Substitutions in a nanobody designed against RecX

The target is the regulatory protein RecX, a bacterial regulator of the recombinase RecA. The site is a mostly helical surface near its N-terminus, with neighbouring loops.

Target sequence: MTESTSRRPAYARLLDRAVRILAVRDHSEQELRRKLAAPIMGKNGPEEIDATAEDYERVIAWCHEHGYLDDSRFVARFIASRSRKGYGPARIRQELNQKGISREATEKAMRECDIDWCALARDQATRKYGEPLPTVFSEKVKIQRFLLYRGYLMEDIQEIWRNFAD

Starting nanobody: QVQLVESGGGLVQPGGSLRLSCAASGSISSLAIIGWYRQAPGEQRESVASMLPSDITNYADSVKGRFTISRDNAKNTVALQMNSLKPEDTAVYYCHAIRMYRGDRWPYWGQGTQVTVSS

Residues are numbered sequentially along each chain, not by an antibody scheme. All structures and outcomes here come from computational predictions of the interface, not from measurement. Each step alters the parent, meaning the best design so far, and is compared with it.

We begin with N58Y in CDR2, where the binder's Asn58 hydrogen-bonds to the target's Arg8 and lies against Arg8 and Asp16. The variant's predicted affinity is far lower than the parent's. The tyrosine version cannot be placed reliably on the target, so any reason is a guess, but a rigid aromatic ring may fit poorly among these charged side chains.

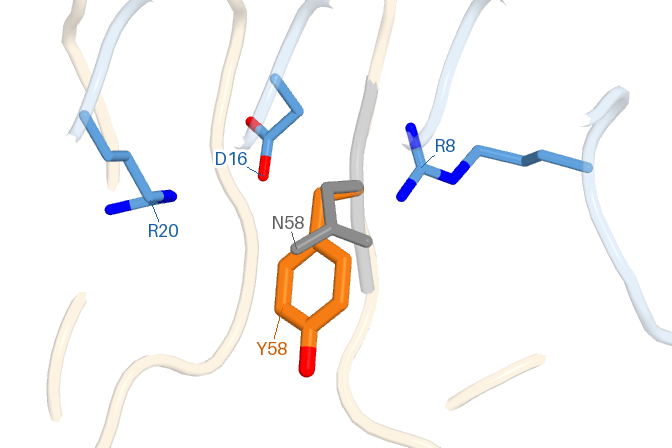
N58Y laid onto the parent's pose near the target's Arg8, Asp16 and Arg20, with the old side chain gray, the new one orange and target residues blue. These views use one predicted model apiece and draw its polar contacts as dashes; only those that persist from model to model count as bonds in the text.

R105H changes a CDR3 arginine that rests along the target's Ala23, Val24 and Arg25. With this substitution, binding is likely to be much poorer. No dependable pose emerges, leaving no contacts to explain the drop, though the imidazole ring may be awkward to accommodate here.

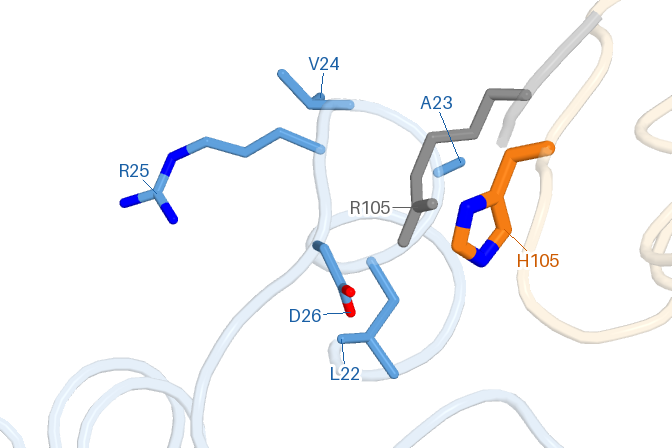
R105H beside the target's residues Leu22 to Asp26.

N58S returns to the binder's Asn58, with its contacts to the target's Arg8 and Asp16. The result is a better predicted binder. Serine only grazes the target's Arg8, Asp16 and Arg20, so the asparagine's hydrogen bond is evidently dispensable. A small polar group may let neighbouring residues settle more comfortably. N58S is carried forward.

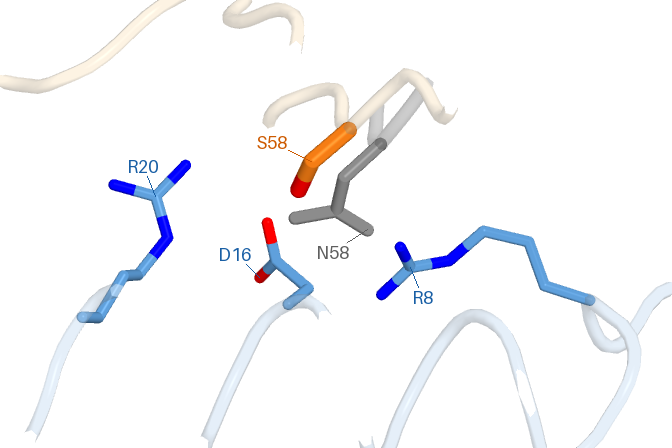
N58S with the target's Arg8, Asp16 and Arg20.

L52D replaces a CDR2 leucine that sits against the target's Leu15 and Val19. Predicted affinity falls far below the parent's, and the complex has no trustworthy pose. Pressing a carboxylate onto a hydrophobic patch costs it its water, and the target's nearby Asp16 would probably repel it as well.

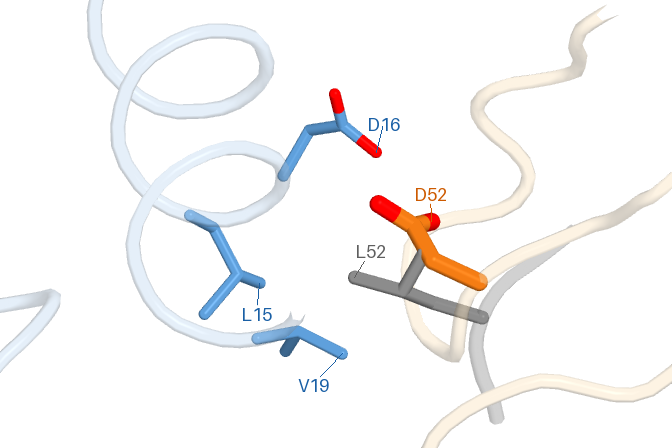
L52D with the target's Leu15, Asp16 and Val19.

I98V trims one carbon from a CDR3 isoleucine touching the target's Ala23. If it is made, binding is likely to be poorer. Valine still reaches Ala23, so the contact partner does not explain the loss. Since alanine protrudes so little, the binder may need the longer side chain to fill the space over it.

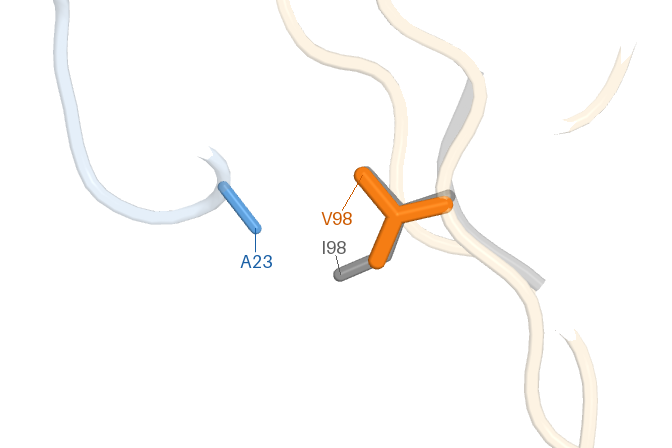
I98V next to the target's Ala23.

The next step is I33L+S54D+Y101R. The binder's Ile33, in CDR1, lies on the target's Val19 and Arg20. Its Ser54, in CDR2, brushes the target's Leu15 and Trp62, while its Tyr101, in CDR3, makes no lasting contact. Together the substitutions give a better predicted binder.

Leu33 keeps the isoleucine's partners, Asp54 gains a hydrogen bond to the target's Trp62, and Arg101 stays off the target. The binder's framework residues Tyr37 and Ser47 gain hydrogen bonds to the target's Arg20, with Tyr37 also packing against it, while the backbone of its Thr57 loses one to the target's Arg8. Aspartate is a natural acceptor for the tryptophan NH, but no single substitution can take the credit. All three enter the parent.

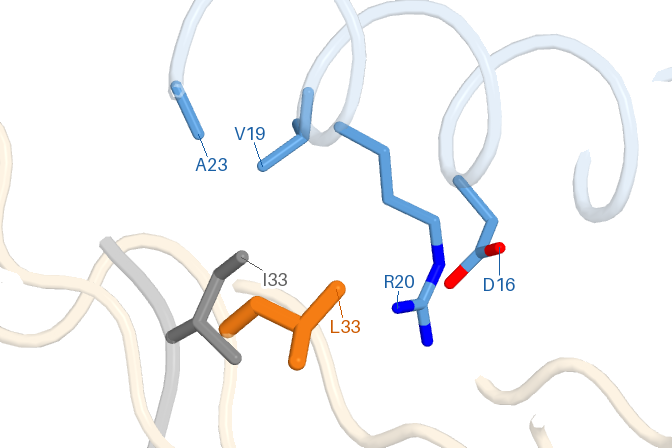
I33L with the target's Asp16, Val19, Arg20 and Ala23.

S50E+I56T+R105P alters both CDR2 and CDR3. The binder's Ser50 hydrogen-bonds to the target's Asp16 and Arg20, and its Ile56 covers the target's Ala12 and Leu15. Its Arg105 runs along the target's Leu22 to Arg25, hydrogen-bonding to the Leu22 backbone. The variant's computed affinity is far lower than the parent's.

The nanobody adopts a different pose in which none of the new residues holds a steady contact. Glutamate could repel the target's Asp16, threonine offers less hydrophobic surface, and proline restricts the loop backbone, but their effects cannot be separated.

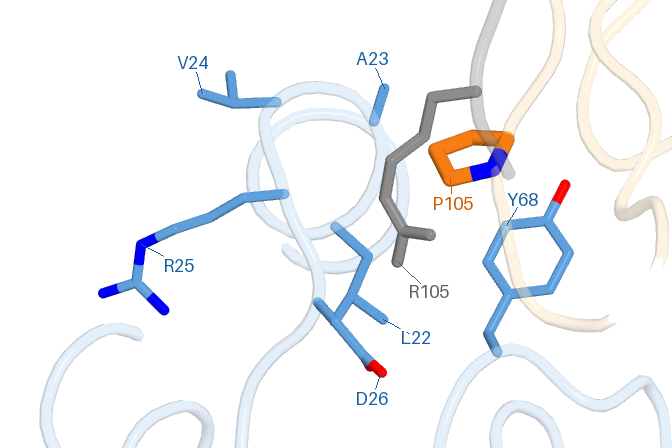
R105P with the target's Leu22 to Asp26 and Tyr68.

P107N replaces a CDR3 proline that has no regular partner on the target. With it, binding is likely to be better. Asparagine just skims the target's Ala23, and the binder's Met100 loses its contact with that residue. These changes hardly explain a gain, although removing proline's constraint may let the loop sit more favorably. P107N is kept.

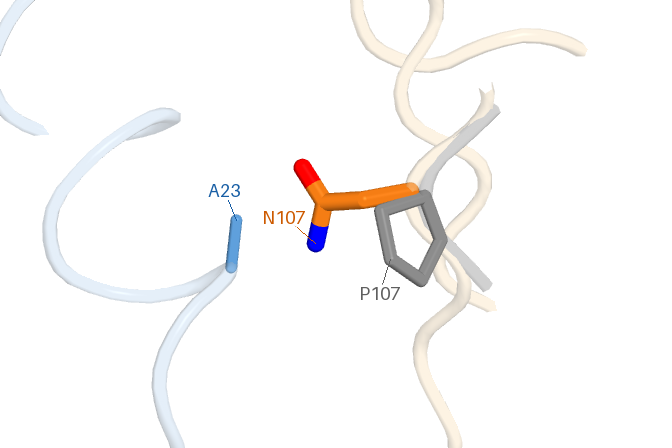
P107N near the target's Ala23.

I56E puts a charge in place of the binder's Ile56, which rests on the target's Ala12 and Leu15. This makes a worse predicted binder. Glutamate instead forms a salt bridge with the target's Arg8 and lies against Tyr11. The binder's Ser58 and Ile98 gain contacts with the target's Asp16 and Val19, respectively, while its Pro53 leaves the target's His66. An exposed salt bridge competes with water and probably cannot repay the lost hydrophobic packing.

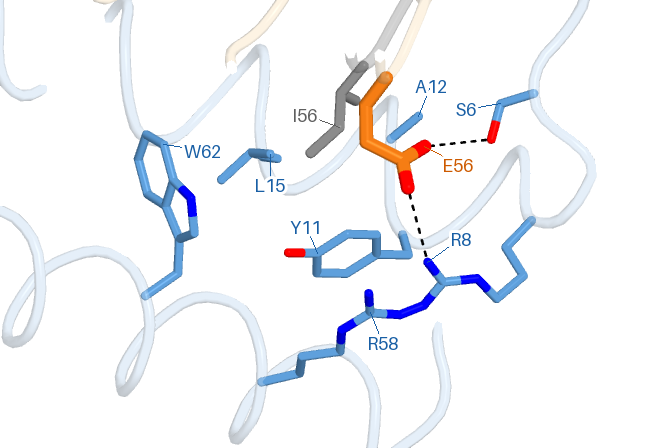
I56E among the target's Ser6, Arg8, Tyr11, Ala12, Leu15, Arg58 and Trp62.

A32G removes the CDR1 methyl group that meets the target's Tyr68. Modelled affinity is lower than the parent's. Glycine makes only glancing contact with the target's Val19 and Tyr68. Elsewhere, the binder's Asp61 pairs with the target's Arg13, and its Arg105 approaches the like-charged Arg73 of the target. The methyl probably fills a small gap against the ring, and glycine may also loosen the loop.

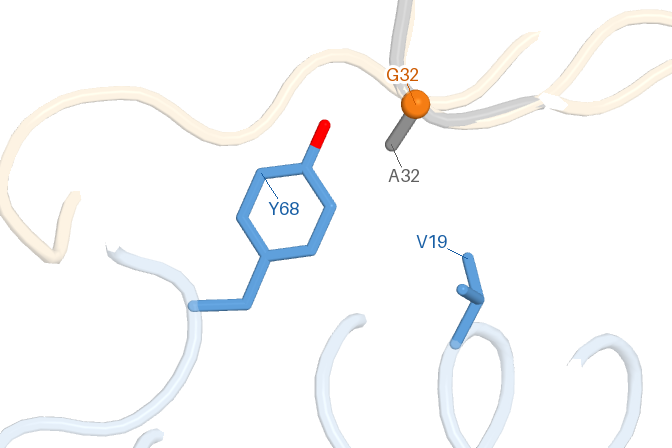
A32G with the target's Val19 and Tyr68.

R102N alters a CDR3 residue whose backbone hydrogen-bonds to the target's Arg77. If it is made, binding is likely to be comparable, so the parent stands. Asparagine preserves the bond, as makes sense for a contact that does not use the side chain.

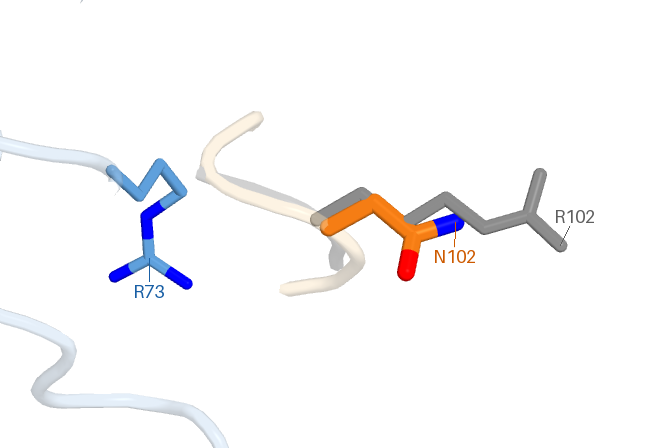
R102N near the target's Arg73.

L33M changes the binder's Leu33, which lies on the target's Val19 and Arg20. No real change in binding is predicted, and leucine stays. Methionine keeps both partners and also reaches the target's Asp16. The binder's Leu52 gains the target's Trp62, but its Ser50 loses a hydrogen bond to the target's Arg20. These shifts may roughly cancel.

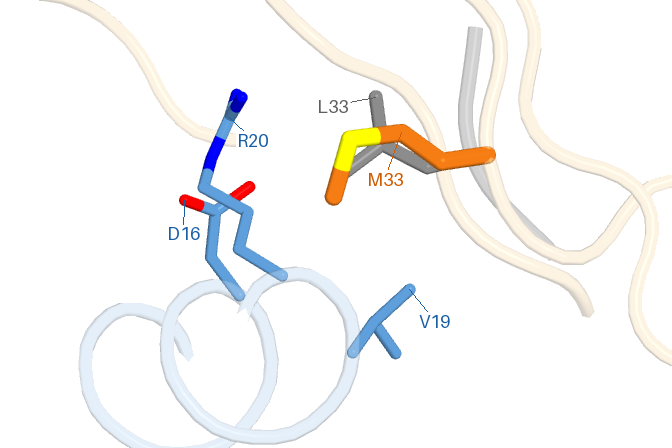
L33M with the target's Asp16, Val19 and Arg20.

L52W enlarges the binder's Leu52, now in contact with the target's Leu15, Asp16 and Val19. The variant's predicted affinity is far below the parent's. Tryptophan retains these partners and adds the target's Trp62, but its neighbours suffer. The binder's Leu33, Ser50 and Ile56 lose their contacts with the target's Arg20, Asp16 and Ala12, respectively. The large ring probably wedges the surfaces apart. Taken with L52D, this suggests that both size and hydrophobicity matter here.

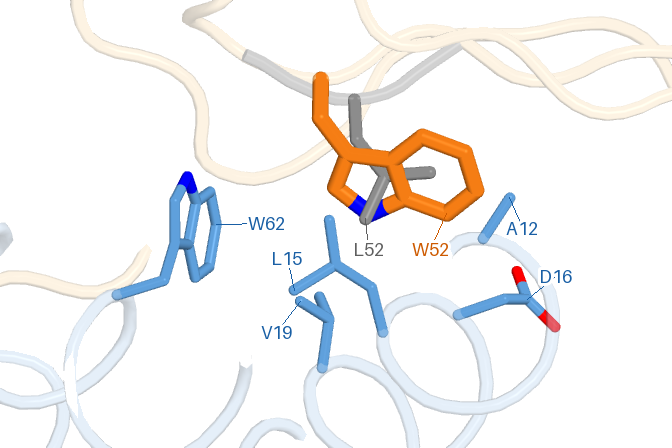
L52W with the target's Ala12, Leu15, Asp16, Val19 and Trp62.

S58R lengthens the binder's Ser58, which now rests against the target's Asp16. Binding is likely to be about the same, and the parent is retained. Arginine forms a salt bridge with Asp16, but also lies against the target's Arg13 and close to its Arg20, so repulsion may offset the attraction. Since so long a residue is tolerated, size alone seems unlikely to explain the earlier tyrosine result.

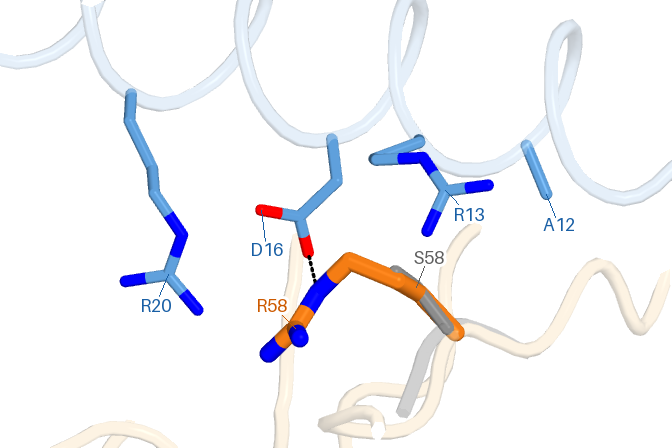
S58R with the target's Ala12, Arg13, Asp16 and Arg20.

R105V shortens the binder's Arg105, which spans the target's Leu22 to Asp26 and hydrogen-bonds to the Leu22 backbone. The prediction is no appreciable change in binding, so arginine remains. Valine touches only the target's Ala23. The binder's Asp61 gains a salt bridge with the target's Arg13, and its Leu33 loses the target's Arg20. The arginine's long reach apparently adds little overall, so the histidine result, obtained in an earlier parent, probably reflects more than the loss of arginine.

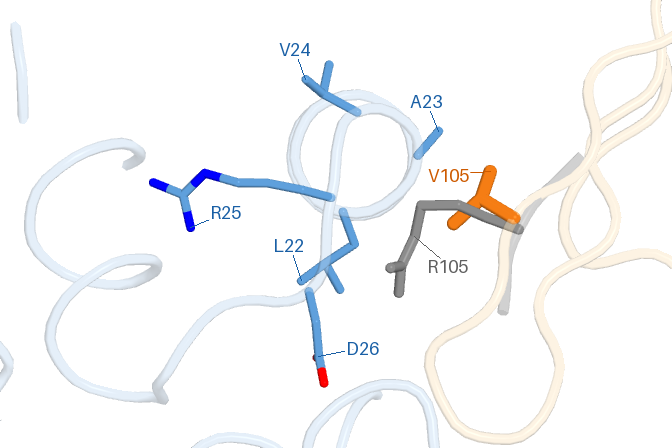
R105V beside the target's residues Leu22 to Asp26.

S58K places lysine where the binder's Ser58 meets the target's Asp16. Predicted affinity is similar to the parent's, and serine stays. Lysine lies along the target's Arg13 and Asp16 without forming a salt bridge. Like arginine, it is probably flexible enough to fit without adding much.

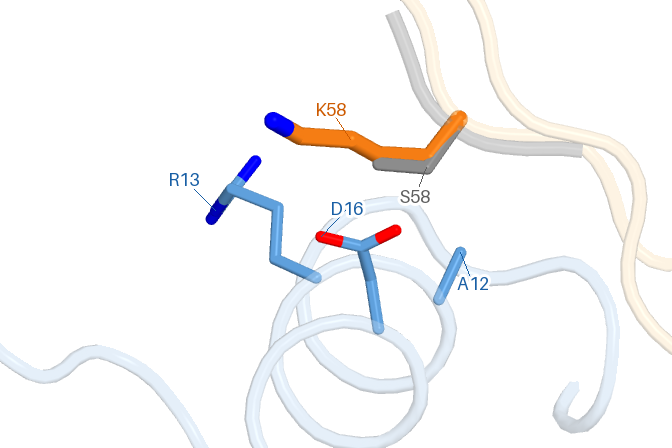
S58K with the target's Ala12, Arg13 and Asp16.

L33A cuts back the binder's Leu33 from its position over the target's Val19 and Arg20. With this substitution, binding is likely to be comparable, and the parent is unchanged. Alanine scarcely reaches Val19, while the binder's Asp61 forms a salt bridge with the target's Arg13. Either that pairing compensates or, as the methionine result also allows, side-chain size matters little here.

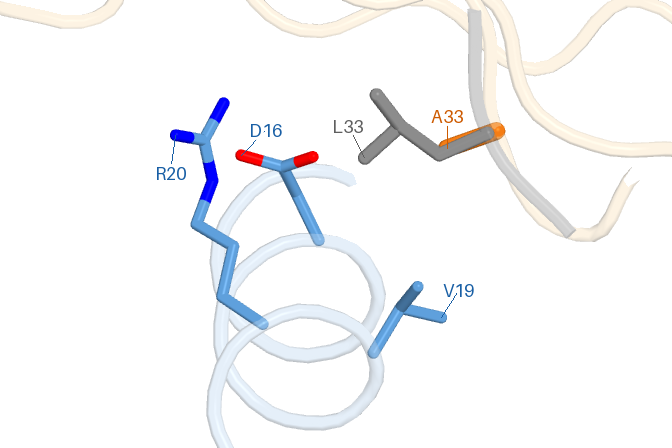
L33A with the target's Asp16, Val19 and Arg20.

The best design overall carries I33L+S54D+N58S+Y101R+P107N. It is predicted to bind far better than the starting nanobody, though its modelled interface is only moderately certain.

Final nanobody: QVQLVESGGGLVQPGGSLRLSCAASGSISSLALIGWYRQAPGEQRESVASMLPDDITSYADSVKGRFTISRDNAKNTVALQMNSLKPEDTAVYYCHAIRMRRGDRWNYWGQGTQVTVSS

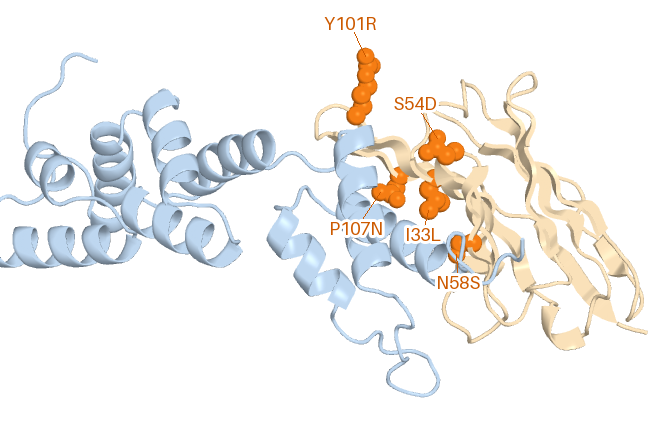
The whole final complex, with the target pale blue, the binder pale orange and side chains that differ from the start shown as orange spheres.

The predictions favor a binder that covers the target's hydrophobic helical face with closely fitted aliphatic side chains. That means the binder's Leu52 on the target's Leu15 and Val19, Ile56 on Ala12 and Leu15, Ile98 on Ala23, and Ala32 on Tyr68. Its Pro53 and Met100 extend this packing, though neither was varied.

Polar contacts surround that core in the final model. The binder's Tyr37, Ser47 and Ser50 hydrogen-bond to the target's Arg20, with Ser50 also engaging Asp16. Its Asp54 bonds to the target's Trp62, its Glu43 pairs with the target's Lys43, and its Asp104 and CDR3 backbone hold the target's Arg77. The individual worth of these contacts is untested.

Elsewhere on the binder, the predictions prefer serine to asparagine at 58, with arginine or lysine doing about as well as serine, and asparagine to proline at 107. They tolerate methionine or alanine at 33, asparagine at 102 and valine at 105. They disfavor acidic residues at 52 and 56, tryptophan at 52, tyrosine at 58, histidine at 105, and smaller residues at 32 and 98. On this target, they reward preserving the fit of the hydrophobic core more than adding a salt bridge at its edge.